Design review: a minibinder against a putative tick transposon protein

The binder covered a mostly helical surface of a putative transposon protein from Ixodidae ticks, taking in the amino-terminal helix, two later helical stretches and the adjoining loops. The starting design was a three-helix minibinder of 64 residues. All structures and outcomes here came from prediction rather than measurement, and real binding may differ.

Target sequence: MTMFNEITKHYKLQRRVYSPPHHKLNRAQSVQWRQLQTKSYRNLALLHAMYPEIYATAQCKDCKARASLEHILWECQVLNHSNENAASTDSLRARWLAVLLSSVLDDQLWAIQRAEEAARRQDLLADT

Starting binder sequence: SMEELIEKVFKEMMPPMLDFMETGDEEKLRKKFSKIRKKYPDNPEALLKAFEKVMKVTDEIMGQ

Predicted starting complex, target first:
């Protein structure tokens, strides 16, 4: 048994807890859904942590705070105020947490579309 | 060979990445990747190609 087979087995056990990608999502959308669930969706804080010679800063492009996944999805006041009228940071966070547990297509599409917009504003999404 | 070195570095990078995907512990991931980069200070091409492979393989796992 190769190391890769053990890694895949371990990951599959964790996926039993999370909602699978809805069957109407395309492959790219399905990958993005799983990336959101595992916190591996590309963000500058993660990429800087992994390879600072390529990703020289962890700073958000919009506000200069650390661009963690949580930051670009709901904490950044510059990014999120342009997308959500009158919503508080706490309200948006609660919506994101509920949506990430959802099996409903429209919830999953909402999450993917908002994550793509956030990544595009951070110059991390080349073309979709 | 370069390919053997890339595979060796990739095999070192994957376990910390998969642990991060399970736990969300970014600081542990940063420390583990920093150690790997320091182990291969004269091999920037192998590091880059192994990193690219890590990102590709994690996408393939997610698409299953």
């Amino acid at each position: 048994m190769t190391m890769f087979n053990e890694i895949t087995k371990h990951y599959k056990l964790q996926r039993r807890v999370y909602s699978p990608p809805h069957h109407k999502l395309n492959r790219a959308q399905s990958v993005q859904w799983r990336q959101l669930q595992t916190k591996s969706y590309r963000n500058l804080a993660l990429l800087h942590a992994m390879y600072p010679e390529i990703y020289a800063t962890a700073q958000c492009k919009d506000c200069k705070a650390r661009a963690s996944l949580e930051h670009i999805l709901w904490e950044c006041q510059v990014l999120n105020h342009s997308n959500e009228n009158a919503a508080s940071t706490d309200s948006l966070r609660a919506r994101w947490l509920a949506v990430l547990l959802s099996s409903v297509l429209d919830d999953q599409l909402w999450a993917i579309q908002r994550a793509e917009e956030a990544a595009r504003r951070q110059d991390l999404l080349a073309d979709t | 060979s370069m390919e053997e070195l890339i595979e060796k570095v990739f095999k070192e990078m994957m376990p910390p990445m998969l642990d991060f995907m399970e736990t969300g512990d970014e600081e542990k991931l940063r420390k583990k990747f920093s150690k790997i980069r320091k182990k291969y200070p004269d091999n920037p091409e192998a590091l880059l190609k192994a990193f690219e492979k890590v990102m590709k393989v994690t996408d393939e796992i997610m698409g299953q």

Every mutation was in the binder, and each trial was built on the running best, initially the starting design.

1. The first trial combined Glu26Met, Phe33Leu and Leu47Val. In the binder's second helix, Glu26 had lain against target Ala45 and Ala49 and formed a salt bridge with target Arg66, while Phe33 rested on target Met50. Leu47, in the third helix, had grazed target Tyr51. Compared with the running best, the mutations produced far looser predicted binding. No reliable pose emerged, though losing the charge opposite Arg66 and shrinking the cover over Met50 were both plausible costs.

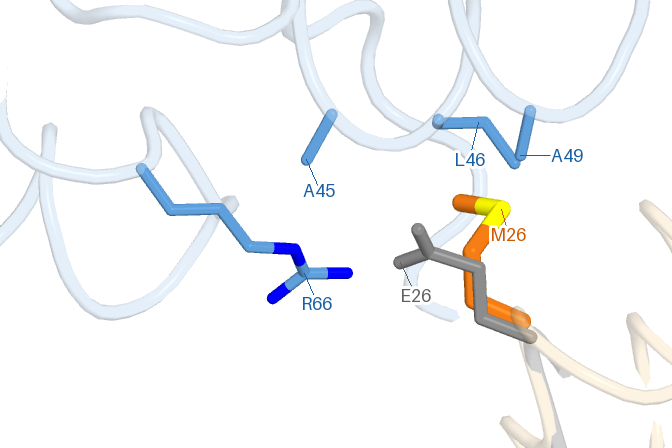
Glu26Met, overlaid on the earlier pose near target Ala45, Leu46, Ala49 and Arg66, with the old side chain gray, the new one orange and target residues blue. The close-ups each come from a single predicted structure, whose polar contacts are dashed; a bond that most other predictions lack is treated as absent in the text.

2. Asp19Asn changed a first-helix residue without a steady contact, and Gly63Ala a third-helix residue that had brushed target Arg27 and Val31. The binder bearing both was predicted to engage the target more tightly, and became the running best. Ala63 settled against Arg27, while Asn19 stayed clear of the target. Alanine adds a methyl group and favors a helix more than glycine does, which may have helped, although neither mutation was tested alone.

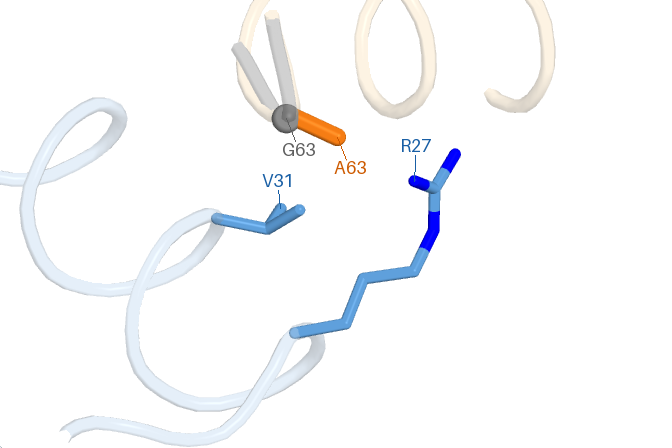
Gly63Ala beside target Arg27 and Val31.

3. Phe20Met, Leu48Phe and Gln64Glu came next. Phe20, in the first helix, had leaned on target Lys39 and Leu46; Leu48 and the terminal Gln64 had made backbone hydrogen bonds to target Tyr51 and Arg15, respectively. The prediction was a large regression from the running best, with no dependable placement of the binder. Flexible methionine may have replaced the flat ring poorly, or the larger residue at 48 may have crowded its neighbors.

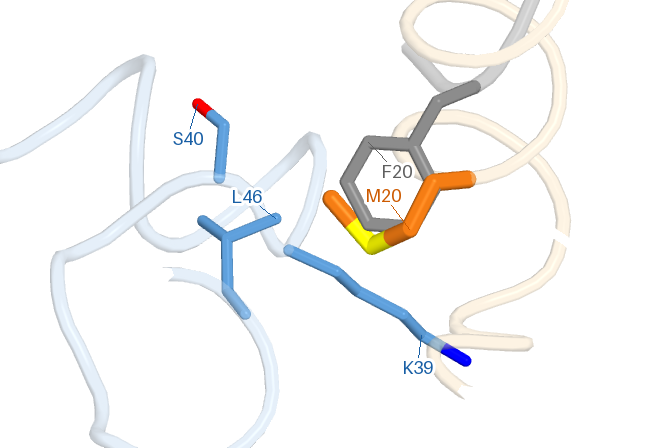
Phe20Met near target Lys39, Ser40 and Leu46.

4. This trial joined Met17Phe and Glu22Lys, in the first helix, with Leu47Met. Met17 had touched target Met50, Glu22 had made a backbone hydrogen bond to target Gln14, and Leu47 had skimmed target Tyr51. The variant's predicted engagement faded sharply. Phe17 reached target Ser40 as well as Met50, Lys22 lay against target His10, and Met47 remained marginal. Elsewhere, binder Asp59 lost its salt bridge to target Arg42 and binder Met62 left target Thr38. The contacts did not single out a cause.

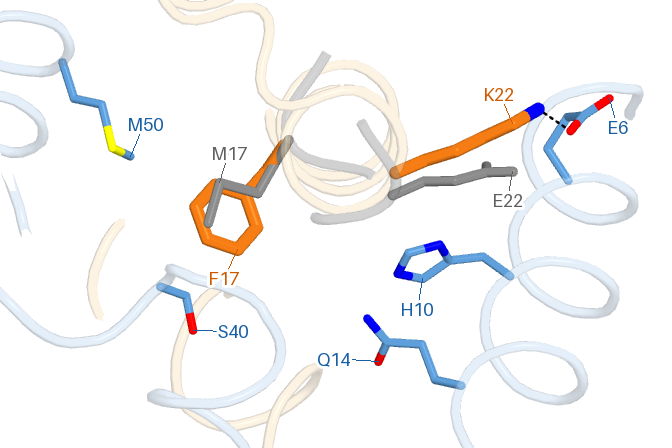
Glu22Lys and Met17Phe with target Glu6, His10, Gln14, Ser40 and Met50.

5. Met21Thr, Glu26Val and Met62Val changed one residue in each helix. Met21 had made a backbone hydrogen bond to target Gln14, Glu26 had paired with target Arg66, and Met62 had nestled among target Tyr11, Val31, Arg34 and Thr38. Once these were introduced, the design became a far weaker binder in prediction, and its position was uncertain. Short, beta-branched side chains have less reach and suit helices less well, which could have compounded the loss of the salt bridge.

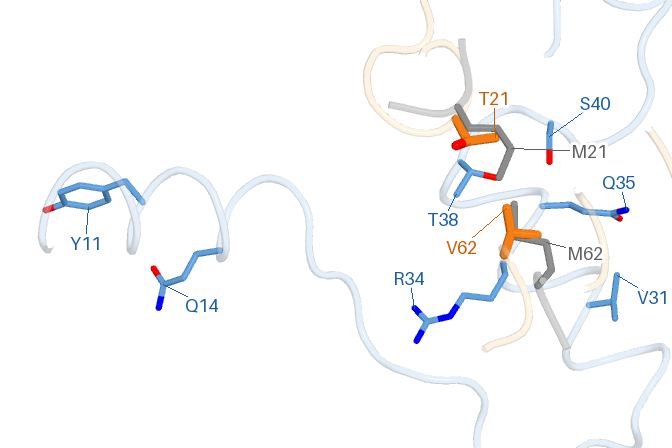
Met62Val and Met21Thr near target Tyr11, Gln14, Val31, Arg34 and Thr38.

6. Pro15Glu and Pro16Ala replaced first-helix prolines that had no steady contacts, and Ile61Val shortened a third-helix residue lying on target Tyr11. According to the structural model, the set greatly decreased binding. Glu15 and Ala16 found no partners, and Val61 only grazed Tyr11. The binder shifted, bringing its Met21 onto target Thr38 and its Glu26 away from target Ala49. Thinner packing on the tyrosine or a reshaped first helix could have been responsible.

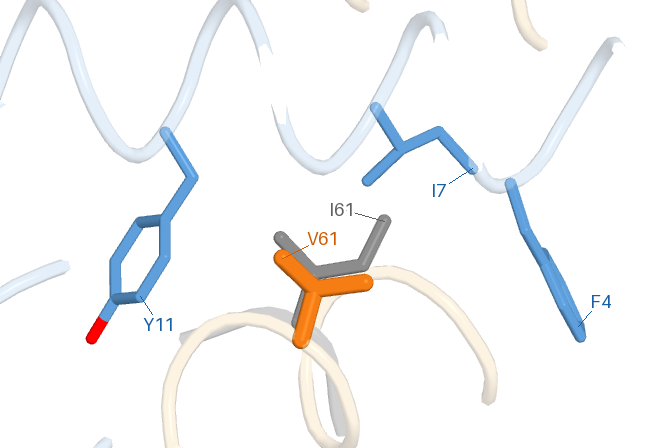
Ile61Val beside target Phe4, Ile7 and Tyr11.

7. Lys8Glu and Glu22Lys reversed two charges along the first helix. Lys8 had held no lasting contact, and Glu22 had its backbone hydrogen bond to target Gln14. The pair produced much looser predicted binding than the running best. With no trustworthy pose, the contacts offered no explanation.

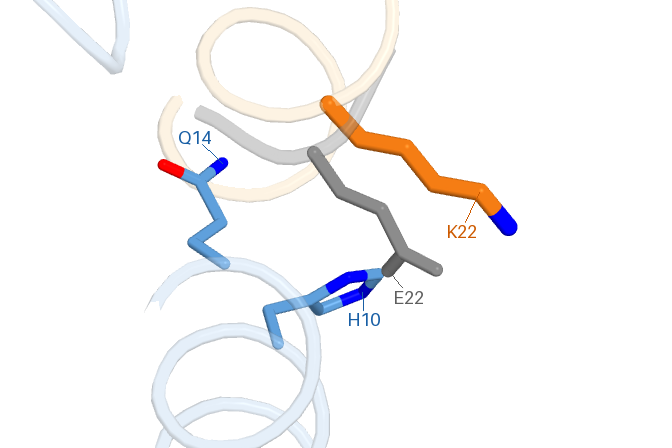
Glu22Lys near target His10 and Gln14.

8. Phe20Asn and Met62Ser put small polar groups in place of residues that had covered target Lys39 and Leu46, and target Tyr11, Val31, Arg34 and Thr38, respectively. This binder was expected to engage the target far less tightly than the running best, and could not be placed reliably. Removing so much nonpolar surface probably left both patches poorly covered.

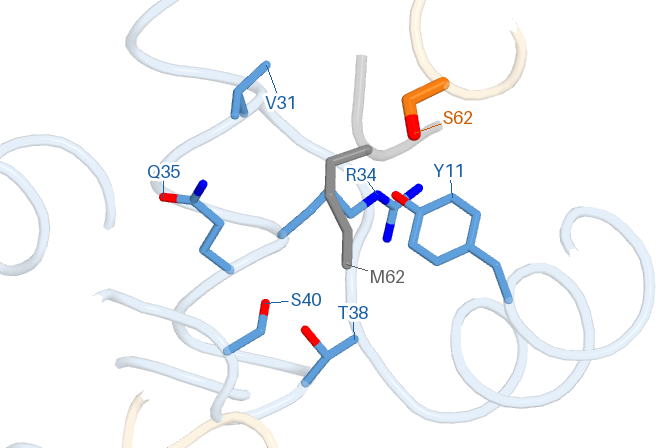
Met62Ser, overlaid on the earlier pose, among target Tyr11, Val31, Arg34, Gln35 and Thr38.

9. Glu26Arg reversed the charge that had paired with target Arg66, and Ile61Asp put an acid where isoleucine had lain on target Tyr11. The computed result was a steep regression, without a credible pose. Arginine facing arginine would be expected to repel, and aspartate is a poor substitute for hydrocarbon against an aromatic ring; either might have sufficed.

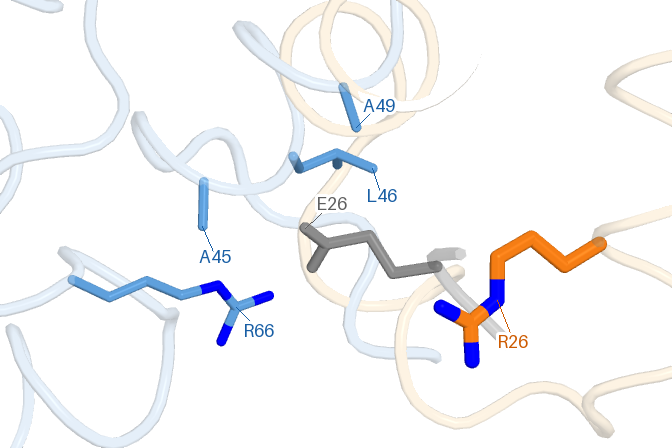
Glu26Arg, overlaid on the earlier pose, near target Ala45, Leu46, Ala49 and Arg66.

10. Lys11Arg, Leu18Met and Glu22Arg all faced the target's first helix, where Lys11 had touched Met3, Leu18 had touched Ile7, and Glu22 had bonded through its backbone to Gln14. The variant's predicted engagement remained about steady, and the running best was retained. Arg11 kept target Met3, Met18 spanned target Glu6 and Ile7, and Arg22 lay on target His10 with a backbone hydrogen bond to it. Long side chains of similar character apparently did much the same job at 11 and 18, and a positive charge at 22 was tolerated in this combination.

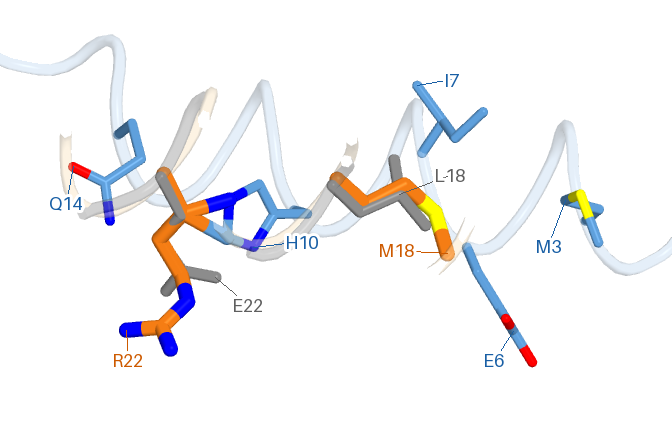
Glu22Arg and Leu18Met with target Met3, Glu6, Ile7, His10 and Gln14.

11. Lys11Met, Pro15Ile and Glu22Lys altered the same helix. Lys11 had rested on target Met3, Pro15 had lacked a steady partner, and Glu22 had its backbone bond to target Gln14. With these introduced, the design became a far tighter predicted binder and the new running best. Met11 met target Met1 and Phe4, and Ile15 covered target Met3 and Ile7. Lys22 kept the Gln14 bond, hydrogen-bonded to target His10, and lay along that residue and target Tyr11. Binder Met14 and Leu18 also gained target Phe4, and binder Glu26 gained target Leu46, while binder Met62 left target Tyr11 and Val31. A more continuous hydrophobic face was the likely benefit. Glu22Lys had also appeared in two much weaker variants, so its value was unclear and may have depended on its neighbors.

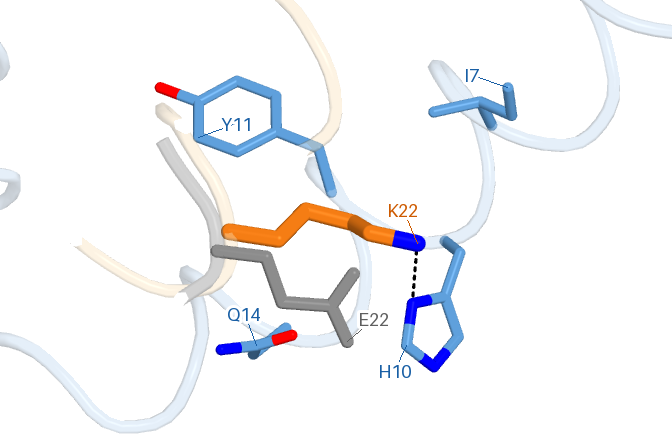
Glu22Lys with target Ile7, His10, Tyr11 and Gln14.

12. Met17Phe, Pro41Lys, Leu47Met and Thr58Ser were made together. Met17 and Leu47 had only brushed target Met50 and Tyr51, respectively; Pro41, in a loop, and Thr58, in the third helix, had no steady contacts. According to the model, the mutations increased binding, and all were carried forward. Phe17 now sat firmly on Met50, while the other three changed little in their contacts. Binder Met21 gained target Thr38, though binder Leu48 left target Ile54 and binder Asp59 lost its salt bridge to target Arg42. Fuller cover of Met50 may have helped, but Met17Phe and Leu47Met had both been part of trial 4, so any benefit probably depended on context.

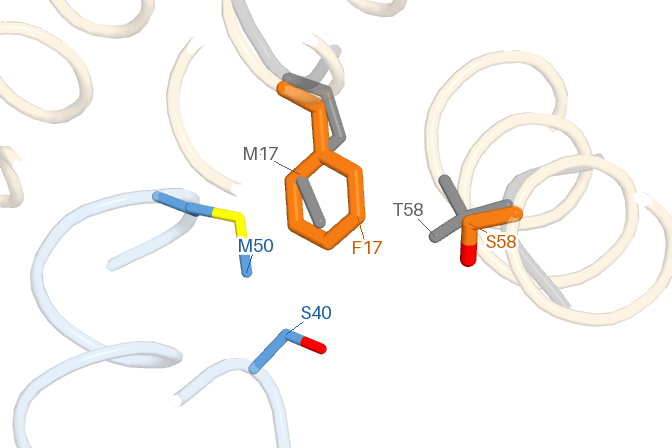
Met17Phe and Thr58Ser, shown with target Ser40 and Met50.

13. This trial comprised Ile15Val, Phe33Ser, Met47Leu and Glu60Arg. Ile15 had covered target Met3 and Ile7, Phe33 had rested on target Met50, and Met47 and Glu60 had skimmed target Tyr51 and Arg27, respectively. The set produced far looser predicted binding than the running best. Val15 and Arg60 held no steady contacts, Ser33 still touched Met50, and Leu47 stayed peripheral. Other contacts rearranged, with binder Met11 leaving target Phe4 and binder Phe17 reaching target Leu46. Valine seemed too short at 15, and serine offered Met50 much less nonpolar surface.

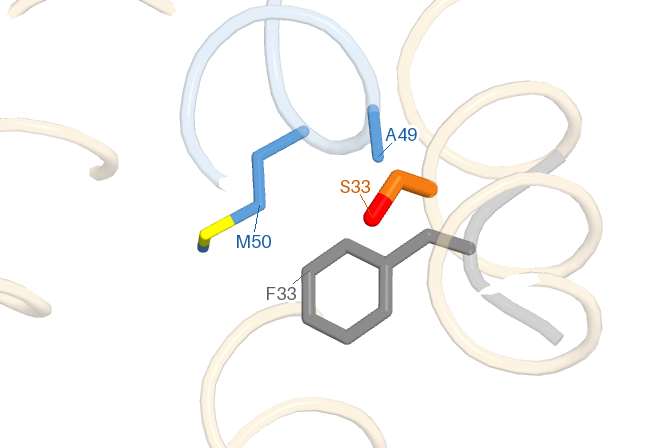
Phe33Ser beside target Ala49 and Met50.

14. The mutations were Met14Phe, Met21Ser, Leu48Ile and Ile61Trp. Met14 had touched target Phe4, and Met21 target Tyr11 and Thr38. Leu48 had its backbone bond to target Tyr51, while Ile61 had lain on target Thr8 and Tyr11 with a backbone bond to target Arg15. The binder bearing them was predicted to engage far less tightly. Phe14 moved to target Ile7, Ser21 barely reached target Gln14 and Thr38, and Ile48 touched Tyr51 without the bond. Trp61 added Phe4 and switched its backbone bond to Tyr11. Despite some gains elsewhere, binder Leu18, Phe20 and Lys22 lost contact with target Phe4, Ser40 and His10, respectively. The bulkier rings may have displaced the first helix while serine left a gap.

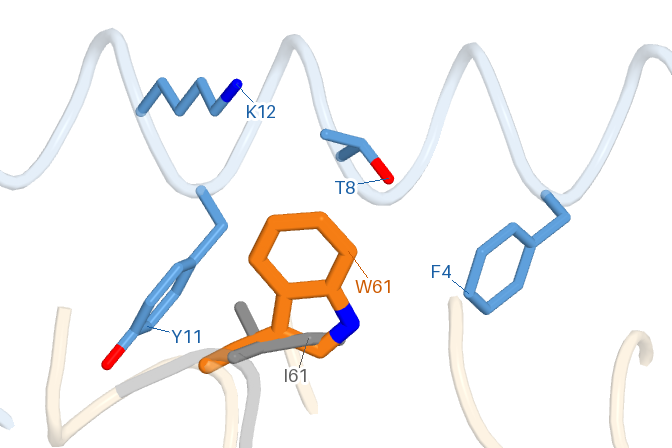
Ile61Trp among target Phe4, Thr8, Tyr11 and Lys12.

15. Arg30Asn and Arg37Lys, in the second helix, accompanied Pro44Lys in the third. Arg30 had leaned on target Ala49, and Pro44 had grazed target Tyr51. Arg37 had hydrogen-bonded to the backbone of target Met50, lain against target Tyr51 and Pro52, and paired with target Glu53. The prediction was a major regression, with no settled pose. Lysine keeps the charge but lacks arginine's flat, branched hydrogen-bonding group, so it may have failed to serve all those partners.

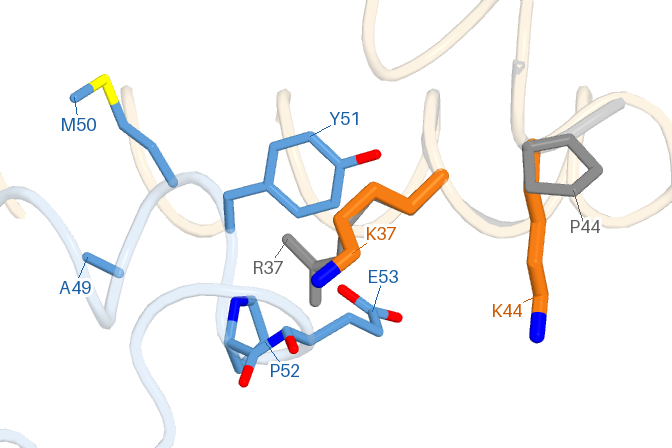
Arg37Lys and Pro44Lys, overlaid on the earlier pose, near target Ala49, Met50, Tyr51, Pro52 and Glu53.

16. Met21Ser, Leu29Arg and Met47Phe replaced residues that had, in turn, lain on target Tyr11 and Thr38, rested on target Met50 in the case of second-helix Leu29, and brushed target Tyr51. The variant's predicted engagement fell away steeply, and no reliable pose was found. A charge in the hydrophobic cluster around Met50 was probably costly, as shortening residue 21 may also have been.

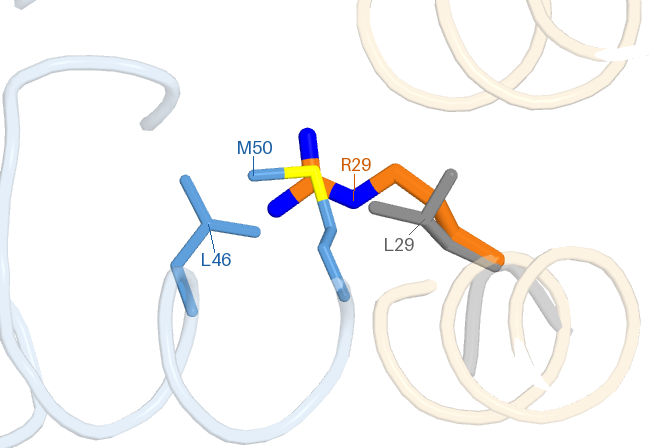
Leu29Arg, overlaid on the earlier pose, beside target Leu46 and Met50.

17. Leu18Ala, Leu29Phe, Arg30Gln and Glu60Ala were tried together. Leu18 had covered target Phe4 and Ile7, Leu29 target Met50, and Arg30 target Ala49, while Glu60 had just reached target Arg27. Once they were introduced, the design became a much weaker predicted binder whose placement was uncertain. Alanine likely left a hollow at 18, and phenylalanine may have overfilled the space beside Met50.

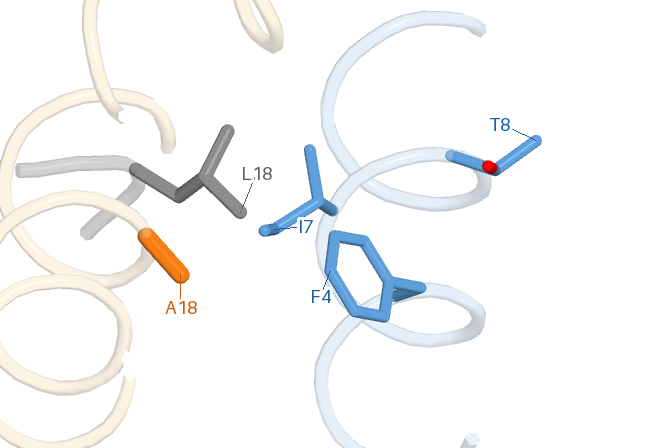
Leu18Ala near target Phe4, Ile7 and Thr8.

The best design overall came from trial 12. It carried Lys11Met, Pro15Ile, Met17Phe, Asp19Asn, Glu22Lys, Pro41Lys, Leu47Met, Thr58Ser and Gly63Ala, and was predicted to bind far better than the start, with a confidently modelled interface.

Final binder sequence: SMEELIEKVFMEMMIPFLNFMKTGDEEKLRKKFSKIRKKYKDNPEAMLKAFEKVMKVSDEIMAQ

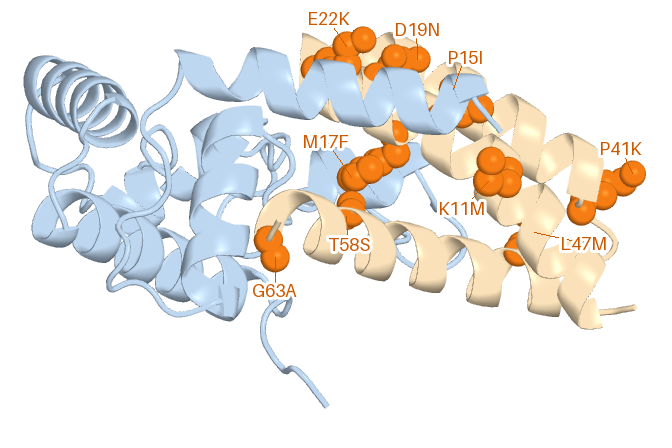
The whole final complex, with the target pale blue, the binder pale orange and side chains that differ from the start as orange spheres.

No mutation was tested alone, so the preferences remained inferences from combinations. The predictions favored hydrophobic cover on two patches. Binder Met11, Met14, Ile15 and Leu18 covered the target's Met1, Met3, Phe4 and Ile7, while binder Phe17, Leu29, Phe33, Phe51 and Met55 surrounded target Met50. Around these, they favored an aromatic ring at binder position 20 against target Lys39 and Leu46, long nonpolar chains at 21 and 62 near target Thr38, isoleucine at 61 on target Tyr11, and alanine at 63 by target Arg27.

Among polar residues, the predictions favored keeping binder Glu26 opposite target Arg66 and binder Arg37 beside target Glu53 and the Met50 backbone; binder Lys22 suited target His10 only in some combinations. They weighed against removing the acid at 26, shortening the main hydrophobic side chains or making them polar, and adding bulky rings at 14, 29, 48 or 61.